Substitutions in a nanobody against a DUF2294 family protein

The target is a DUF2294 family protein from Thermoleophilia.

Target sequence: MQGADVPLEGPDLTEAISAAMIALYARVYDHDRTSAITYINEDVVVCILKDILTSEETRLVAEGLHGAVIDKRVAFQTETEDEFTAAIERLTQRRVVAFMSANQTSPGIASELFFLEPRDPAEPAVSALVDV

Starting nanobody, numbered sequentially along the chain: QVQLVETGGGLVQAGGSLRLSCATSGFDLDLSLAGWYRQAPGKERELVASILGGIFTIYADSVKGRFTISRDNAKNTISLEMNSLKPDDTAVYYCNILDIVKPDGDNWGQGTQVTVSS

Co-folded model of the target and the binder:
């Protein structure tokens, strides 16, 4: 019975990725208003997270300290890179070869961009990273 | 050690209800894609419902509006409430959990039989 899971496709996949990114953000930021939307185009996965700032971060931005807020967000994304990429690899069943982040404080938006290894046209569909 | 145990199956008349439960251990349910799958004789296993975190759920079209998946982190359980059951819902139902960030294989229970009589 162990083996490959039933793979997610289309909107189910993009919604699962959004939920995974929200869950990973929620481990560090006590802020339950963050929403996400995910797009997949060929070898690129883009997850846009909105309403990312905590009440404290919003106050810091209002005080002109947006640079410090961005620095902390970059540190979080750097420290969490392995978990972000693992989640993408598990859900897409494809290898991540590059990861990039961007952050904006006005409005509070982040993007998590993943570059996937291109598929070999001859490769069987079930040869993805999933294993038991 | 990870473990999954399904309970709650049985025989029920069409239009009736059942609640399946999946007792889990060794998983972080906040970072797991958990789901219920079913397999009728001679058919491929199909997704019934999945949940990730507390915010993402999906349902097969054939069960939407009738079935509800839920999780209880305090009790380490994943549940499937099945209402308005039809003979076509007859199958062995399996719980499956996939940790989305840690490398491990798929984790399946032994299954629980649901039989819906006319």
């Amino acid at each position: 019975m162990q083996g490959a899971d039933v793979p997610l496709e289309g909107p189910d996949l993009t919604e699962a990725i959004s939920a995974a990114m929200i869950a990973l953000y929620a481990r560090v930021y006590d802020h339950d208003r963050t929403s996400a939307i995910t797009y997949i185009n060929e070898d690129v996965v883009v997850c846009i997270l909105k309403d990312i700032l905590t009440s404290e971060e919003t106050r810091l931005v209002a005080e002109g300290l947006h640079g410090a807020v961005i620095d902390k967000r970059v540190a979080f994304q750097t420290e969490t890179e392995d978990e972000f990429t693992a989640a993408i690899e598990r859900l897409t069943q494809r290898r991540v070869v590059a990861f990039m982040s961007a952050n904006q404080t006005s409005p509070g938006i982040a993007s998590e961009l993943f570059f996937l290894e291109p598929r070999d046209p001859a490769e069987p569909a079930v040869s993805a990273l999933v294993d038991v | 050690q990870v473990q999954l145990v399904e309970t709650g199956g049985g025989l029920v008349q069409a239009g009736g209800s059942l609640r399946l439960s999946c007792a889990t251990s060794g998983f972080d349910l906040d970072l797991s894609l958990a789901g219920w799958y079913r397999q009728a004789p001679g058919k491929e296993r199909e997704l019934v419902a999945s949940i990730l975190g507390g915010i993402f759920t999906i349902y097969a079209d054939s069960v939407k509006g009738r079935f509800t998946i839920s999780r209880d982190n305090a009790k380490n359980t994943i549940s499937l409430e099945m209402n308005s059951l039809k003979p076509d819902d007859t199958a062995v139902y399996y719980c499956n959990i996939l940790d989305i960030v840690k490398p491990d294989g798929d984790n399946w229970g032994q299954g629980t039989q649901v039989t819906v009589s006319s």

All structures and binding changes here are computed predictions, not measurements.

1. The first design makes p.Leu33Pro in the binder's CDR1 and p.Asp106Ser in its CDR3. Leu33 only grazes target Leu91, and Asp106 brushes target Gln2 and Gly3. The predicted effect on binding, judged against the starting nanobody, is a large reduction, and the complex cannot be placed with confidence. Such light contacts hardly explain this. Proline may distort the backbone at the end of CDR1, but the two substitutions cannot be separated. The starting nanobody remains the running best.

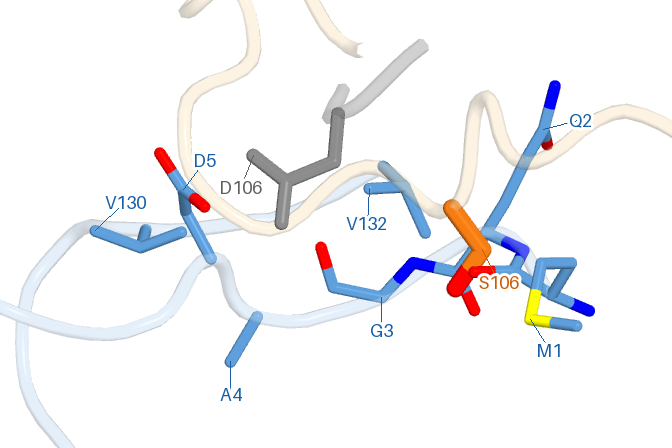
Binder p.Asp106Ser is laid onto the starting pose near target Gln2, Gly3 and Asp5, with the old side chain gray, the new one orange and the target's residues blue. These views use one predicted model apiece and draw its polar contacts as dashes; only those that persist from model to model count as bonds in the text.

2. Next come p.Leu31Val and p.Val101Ile. Binder Leu31 rests on target Ala23, Leu24 and Arg27, while Val101 lies against target Glu83. Together the substitutions weaken predicted binding, and neither is kept. Ile101 adds a contact with target Leu24, but Val31 only skims Leu24 and Arg27, and binder Asp99 loses its backbone hydrogen bond to target Arg90. Valine may simply be too short to cover the patch that leucine reaches.

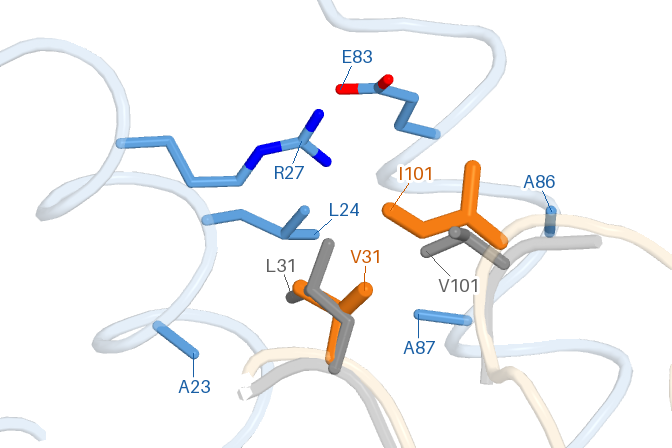
Binder p.Leu31Val and p.Val101Ile are shown with target Ala23, Leu24, Arg27 and Glu83.

3. Two binder leucines become aromatic with p.Leu31Phe and p.Leu52Phe. Leu31 covers target Ala23, Leu24 and Arg27, and Leu52, in CDR2, sits on target Ala16, Ala19 and Ala20. This variant is expected to bind far less avidly than the running best, and no reliable pose emerges. Alanines make a shallow helical surface, so a rigid ring at either position could hold the rest of the binder away.

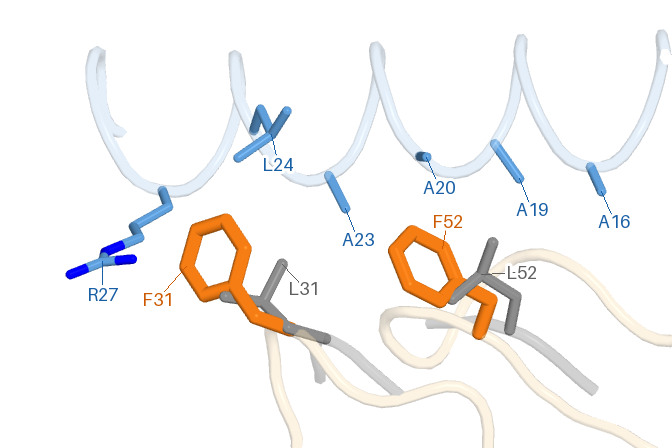
Binder p.Leu31Phe and p.Leu52Phe are shown with target Ala16, Ala19, Ala20, Ala23, Leu24 and Arg27.

4. This design carries p.Leu33Tyr and p.Asp106Arg, replacing residues that make glancing contact with target Leu91 and with target Gln2 and Gly3, respectively. The computed effect on binding is a large reduction, with no dependable pose to inspect. Both designs that replace Leu33 fare badly, so it may help support the binding loops, although both also alter position 106.

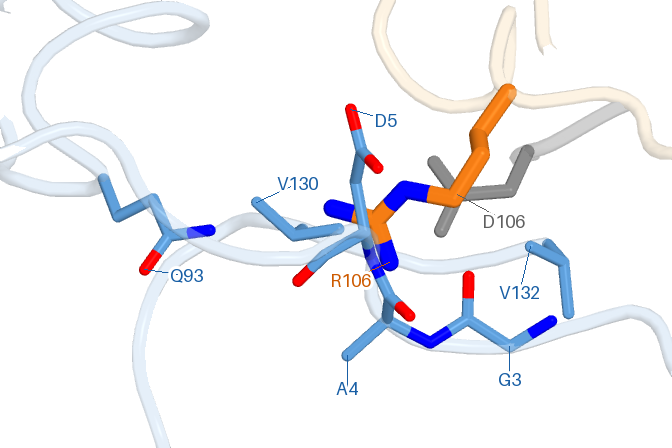
Binder p.Asp106Arg is laid onto the starting pose beside target Gly3, Ala4 and Asp5.

5. CDR3 gives up two aspartates in p.Asp99Pro and p.Asp104Gly. Asp99 hydrogen-bonds through its backbone to target Arg90, which Asp104 just reaches. The pair strengthens predicted binding, and this design becomes the running best. Pro99 keeps the backbone bond and Gly104 adds another to Arg90. Binder Ile100 now leans on that arginine too, and framework Tyr37 meets target Ala4. Glycine's freedom or proline's restraint may help the loop settle around Arg90, which here is held by backbone and seems not to need these acids.

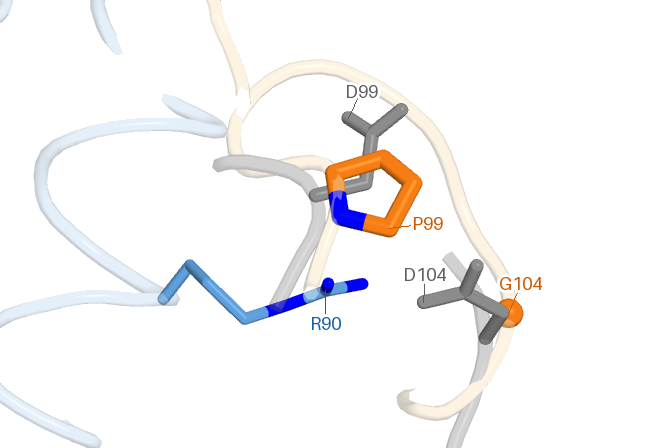
Binder p.Asp99Pro and p.Asp104Gly are shown with target Arg90.

6. The same loop now receives p.Ile100Trp and p.Gly104Glu. Ile100 nestles against target Ala20, Ala87 and Arg90 and shares a main-chain hydrogen bond with Ala87, while the Gly104 backbone bonds to Arg90. The variant is predicted to bind much less avidly than the running best, and its placement is uncertain. Tryptophan may be too large for the space between the target helices, glutamate may disfavor the turn that glycine allows, or both.

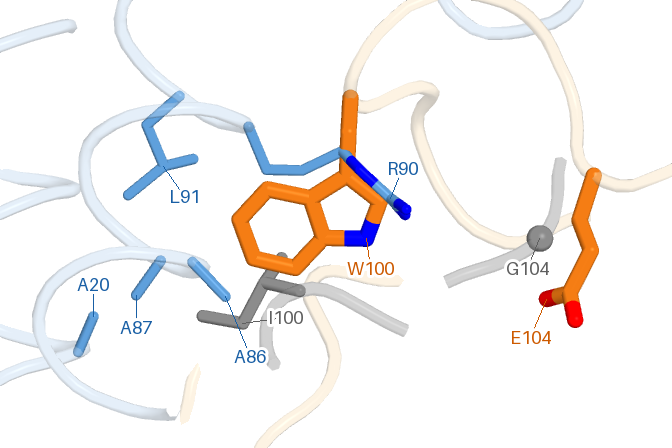
Binder p.Ile100Trp and p.Gly104Glu are laid onto the earlier pose with target Ala20, Ala87, Arg90 and Leu91.

7. Here p.Phe56His accompanies p.Asp106Ser. In the running best, Phe56 of CDR2 spreads over target Leu8, Asp12, Glu15 and Ala16, and Asp106 grazes target Gly3 and Ala4. The modelled effect on binding is a reduction. His56 contacts Glu15, Ala16 and Ala19 but lets go of Leu8 and Asp12, while Ser106 gains a hydrogen bond to target Asp5. Binder Tyr37, Ile55 and Ile100 also lose their packing against target Ala4, Ala19 and Arg90, respectively. The smaller, more polar ring plausibly costs more than the new bond returns.

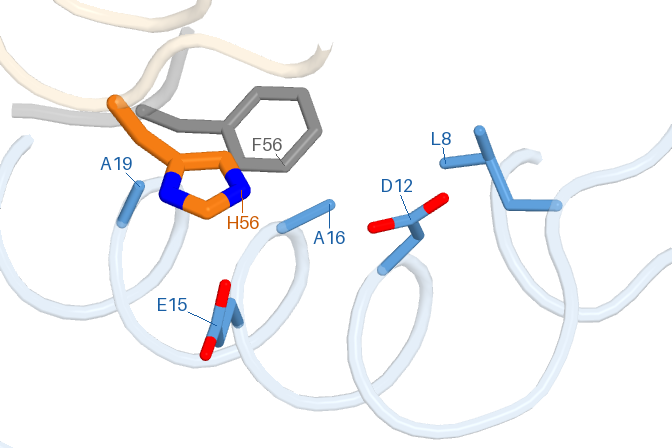
Binder p.Phe56His is shown with target Leu8, Asp12, Glu15, Ala16 and Ala19.

8. A single substitution, p.Ile55Thr, changes a CDR2 residue that lies against target Ala19. It strengthens predicted binding and is carried forward. Thr55 makes only light contact with Ala19, binder Leu52 trades Ala19 for target Leu91, and binder Tyr37 leaves target Ala4. The contacts do not readily explain the gain, though a smaller, more polar side chain may suit the rim of the interface.

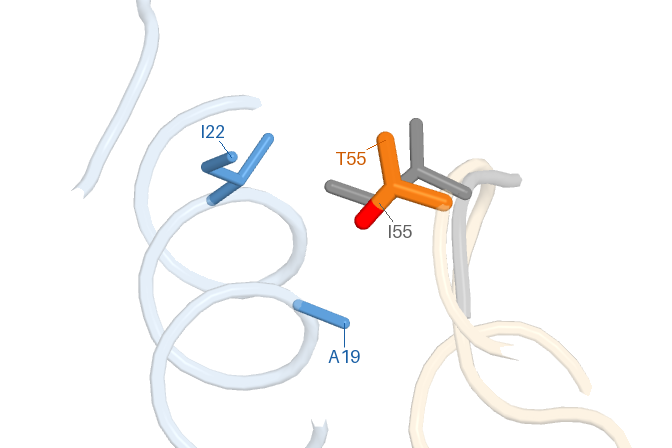
Binder p.Ile55Thr is shown with target Ala19 and Ile22.

9. The next design combines p.Ile58Lys and p.Ile100Leu. Ile58 rests against target Asp12, and Ile100 contacts target Ala20 and Ala87, with its main-chain bond to the latter. This variant is expected to bind more avidly than the running best, and takes its place. Lys58 keeps the packing and adds a salt bridge to Asp12. Leu100 preserves both interactions with Ala87 and exchanges Ala20 for target Leu91. Meanwhile binder Leu52 regains target Ala19, and binder Val101 loses a contact with target Leu24. Giving the carboxylate a charged partner is an attractive explanation, but a better hydrophobic fit at position 100 could matter as much.

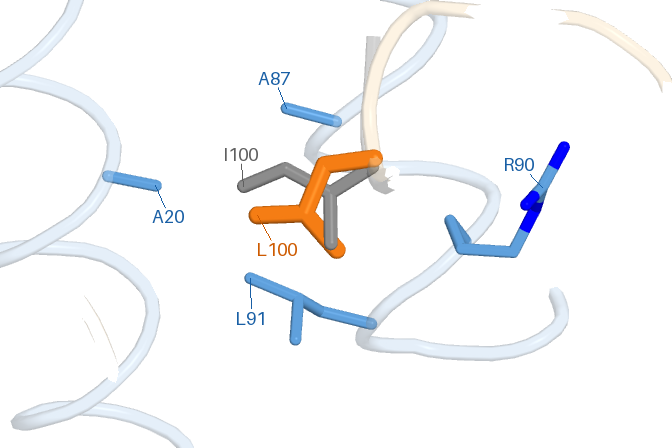
Binder p.Ile100Leu is shown with target Ala20, Ala87, Arg90 and Leu91.

10. Neighbors in CDR3 change with p.Leu98Ile and p.Pro99Gly. Both old residues engage target Arg90, Leu98 by packing and Pro99 by a backbone hydrogen bond. Judged against the running best, the predicted effect is a reduction in binding. Gly99 retains its bond, but Ile98 has no lasting target contact. The backbone bonds from binder Lys102 and Gly104 to Arg90 disappear, as does that from Leu100 to target Ala87. Losses spread along the loop suggest a change in its shape, perhaps because glycine leaves it too mobile.

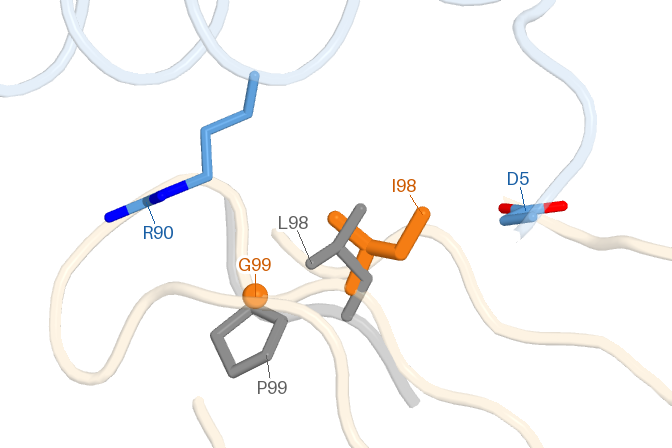
Binder p.Leu98Ile and p.Pro99Gly are shown with target Asp5 and Arg90.

11. Two tyrosines enter through p.Asp30Tyr and p.Leu100Tyr. Asp30, in CDR1, merely brushes target Ala23, whereas Leu100 fits against target Ala87 and Leu91 and bonds to the Ala87 backbone. The substitutions greatly weaken predicted binding and leave no trustworthy pose. Taken with the earlier tryptophan, this suggests that position 100 lacks room for an aromatic ring, although neither ring is tested alone.

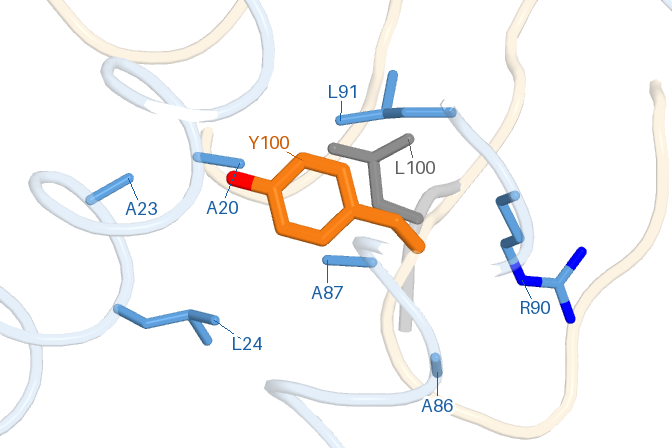
Binder p.Leu100Tyr is shown with target Ala20, Leu24, Ala87, Arg90 and Leu91.

12. This design pairs p.Thr55Ser with p.Pro99Leu. Thr55 lightly touches target Ala19 and Ile22, and the Pro99 backbone bonds to target Arg90. The variant is predicted to bind less avidly than the running best. Ser55 still grazes Ala19 and Leu99 keeps the bond, but Arg90 loses its contacts with binder Leu98 and Gly104 while gaining a bond to the Leu100 backbone. Binder Leu52 shifts from target Leu91 to Ala20. Leucine may rearrange CDR3, though the lost methyl group at position 55 could also contribute.

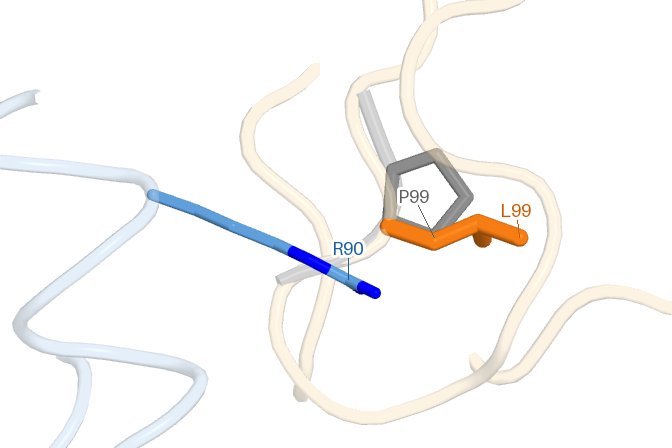
Binder p.Pro99Leu is shown with target Arg90.

13. Next are p.Phe56Leu and p.Pro103Asp. Phe56 covers target Leu8, Asp12, Glu15 and Ala16, while Pro103 in CDR3 scarcely reaches target Arg90. The computed effect on binding is a large reduction. Leu56 holds only Glu15 and Ala16, binder Leu52 loses target Leu91, and Asp103 stays at the fringe of Arg90 without a salt bridge. Like histidine, leucine misses Leu8 and Asp12, which argues that the reach of the phenyl ring matters. Removing a proline from CDR3 may add to the cost.

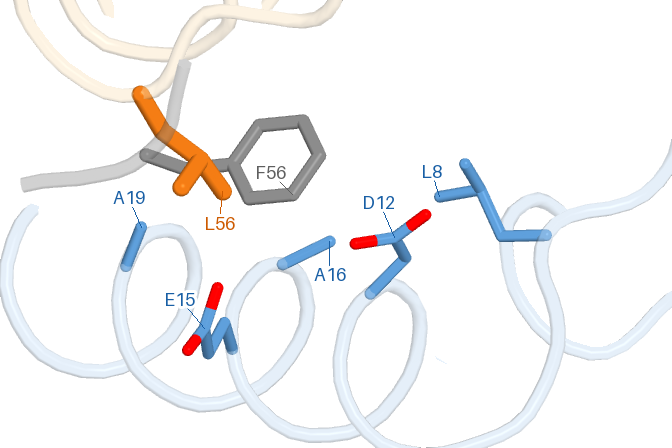
Binder p.Phe56Leu is shown with target Leu8, Asp12, Glu15 and Ala16.

14. Now p.Leu98Ile returns alongside p.Asp106Gly. Leu98 lies against target Arg90, and Asp106 sits near the like charge of target Asp5. The pair leaves predicted binding about as it is, and the running best stands. Ile98 does contact Arg90 this time, Gly106 skims target Ala4, and binder Leu100 loses its main-chain bond to target Ala87. Isoleucine thus seems tolerable, pointing to Gly99 as the likelier problem in design 10, unless relief of the charge repulsion hides a cost here.

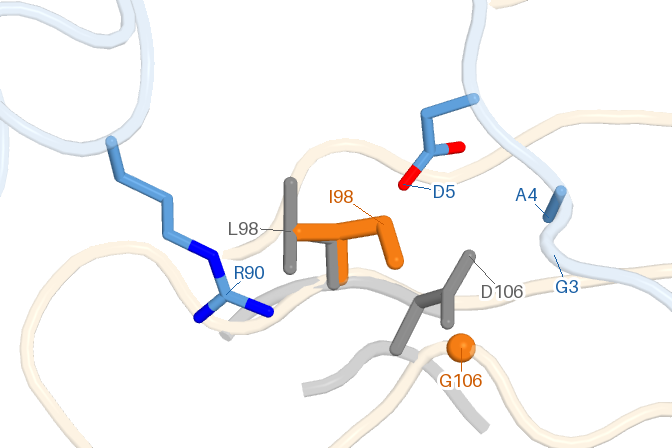
Binder p.Leu98Ile and p.Asp106Gly are shown with target Gly3, Ala4, Asp5 and Arg90.

15. The substitutions p.Lys58Tyr and p.Asp106Ala replace the lysine that pairs with target Asp12 and the acid close to target Asp5. This variant is expected to bind about as well as the running best, and is not adopted. Tyr58 lies across target Leu8 and Asp12, and Ala106 just touches Asp5. Binder Leu47 picks up target Pro7, while Leu52 moves from target Leu91 to Ala20. Broader packing may make up for the missing salt bridge.

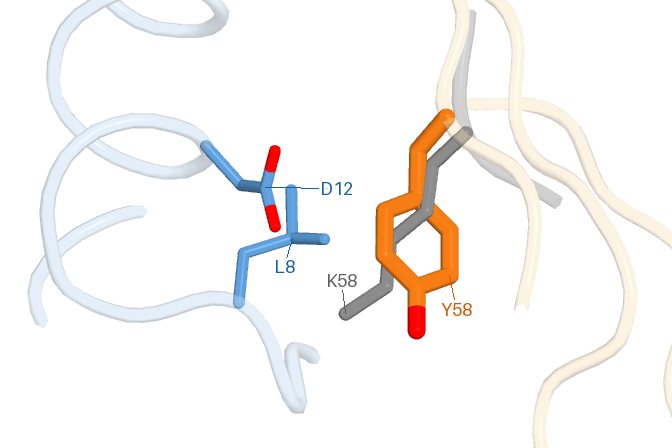
Binder p.Lys58Tyr is shown with target Leu8 and Asp12.

16. Two acids are introduced by p.Phe56Asp and p.Gly104Asp. Phe56 spans target Leu8, Asp12, Glu15 and Ala16, and Gly104 makes its backbone bond to target Arg90. The predicted effect on binding is a large reduction, and no convincing complex forms. Asp56 would give up the ring's packing and probably be repelled by Asp12 and Glu15. Restoring Asp104 may also undo what design 5 gains.

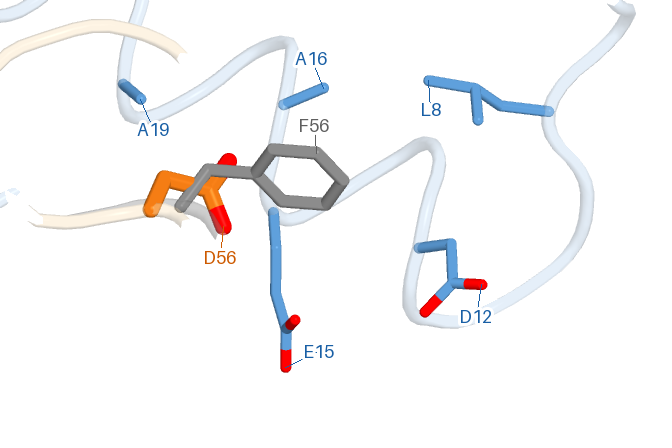
Binder p.Phe56Asp is shown with target Leu8, Asp12, Glu15 and Ala16.

17. Here p.Pro99Asp restores a starting residue, together with p.Asp106Ser. Pro99 bonds through its backbone to target Arg90, and Asp106 lies near target Asp5. The substitutions leave modelled binding essentially unchanged and are not kept. Asp99 maintains the bond, Ser106 brushes Asp5, and the backbone of binder Leu100 takes over from Gly104 as a partner for Arg90. Once again, removing the like charge at position 106 brings no evident benefit.

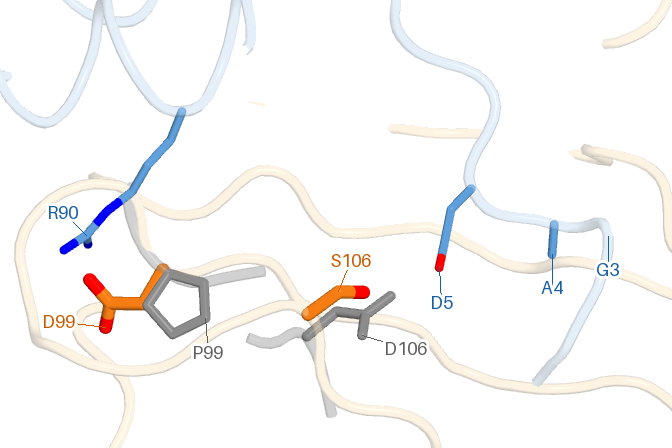
Binder p.Pro99Asp and p.Asp106Ser are shown with target Gly3, Ala4, Asp5 and Arg90.

18. This design makes p.Pro99Asp alone, at the proline whose backbone bonds to target Arg90. The variant is predicted to bind about as well as the running best, which stays in place. Asp99 keeps that bond, and Arg90 again exchanges binder Gly104 for Leu100. In this background, then, neither the proline nor the Gly104 bond appears essential. The gain in design 5 may owe more to replacing Asp104, though that substitution is never made by itself.

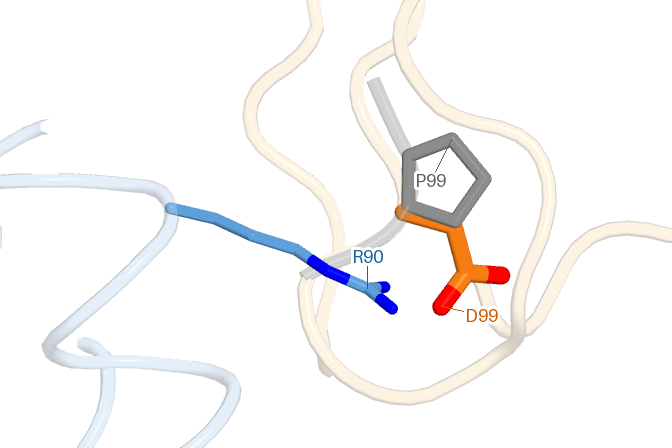
Binder p.Pro99Asp is shown with target Arg90.

The best design overall is design 9, which carries p.Ile55Thr, p.Ile58Lys, p.Asp99Pro, p.Ile100Leu and p.Asp104Gly. It is predicted to bind far better than the starting nanobody, and its interface is modelled with confidence.

Final sequence: QVQLVETGGGLVQAGGSLRLSCATSGFDLDLSLAGWYRQAPGKERELVASILGGTFTKYADSVKGRFTISRDNAKNTISLEMNSLKPDDTAVYYCNILPLVKPGGDNWGQGTQVTVSS

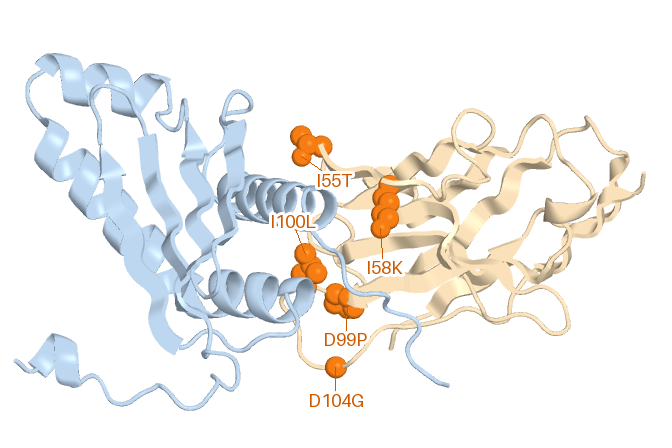
The whole final complex is shown with the target pale blue, the binder pale orange and the side chains that differ from the start as orange spheres.

The predictions favor a binder that covers this target's alanine-rich helices with medium-sized aliphatic side chains. Binder Leu31 lies on target Ala23, Leu24 and Arg27, Leu52 on target Ala16, Ala19 and Leu91, Leu100 on target Ala87 and Leu91, and Val101 on target Glu83. At binder position 56 they favor phenylalanine, which stretches from target Leu8 and Asp12 to Glu15 and Ala16. Beside it, position 58 can meet target Asp12 with either a lysine's charge or a tyrosine's packing. Threonine is preferred to isoleucine at position 55, the only gain traced to a single substitution.

Target Arg90 is best held by the CDR3 backbone, at binder positions 99, 102 and 104 in the final design, with Leu98 alongside. The favored loops have proline or aspartate at 99 and glycine at 104, while position 106 accepts several small residues.

The predictions argue against aromatic rings at binder positions 31, 52 and 100, shortening Leu31, replacing Leu33 or Phe56, glycine or leucine at 99, and acids at 103 or 104. Each of these warnings comes from paired substitutions, so the firmest are those that recur with different partners: keep the phenyl ring at 56, and keep position 100 aliphatic.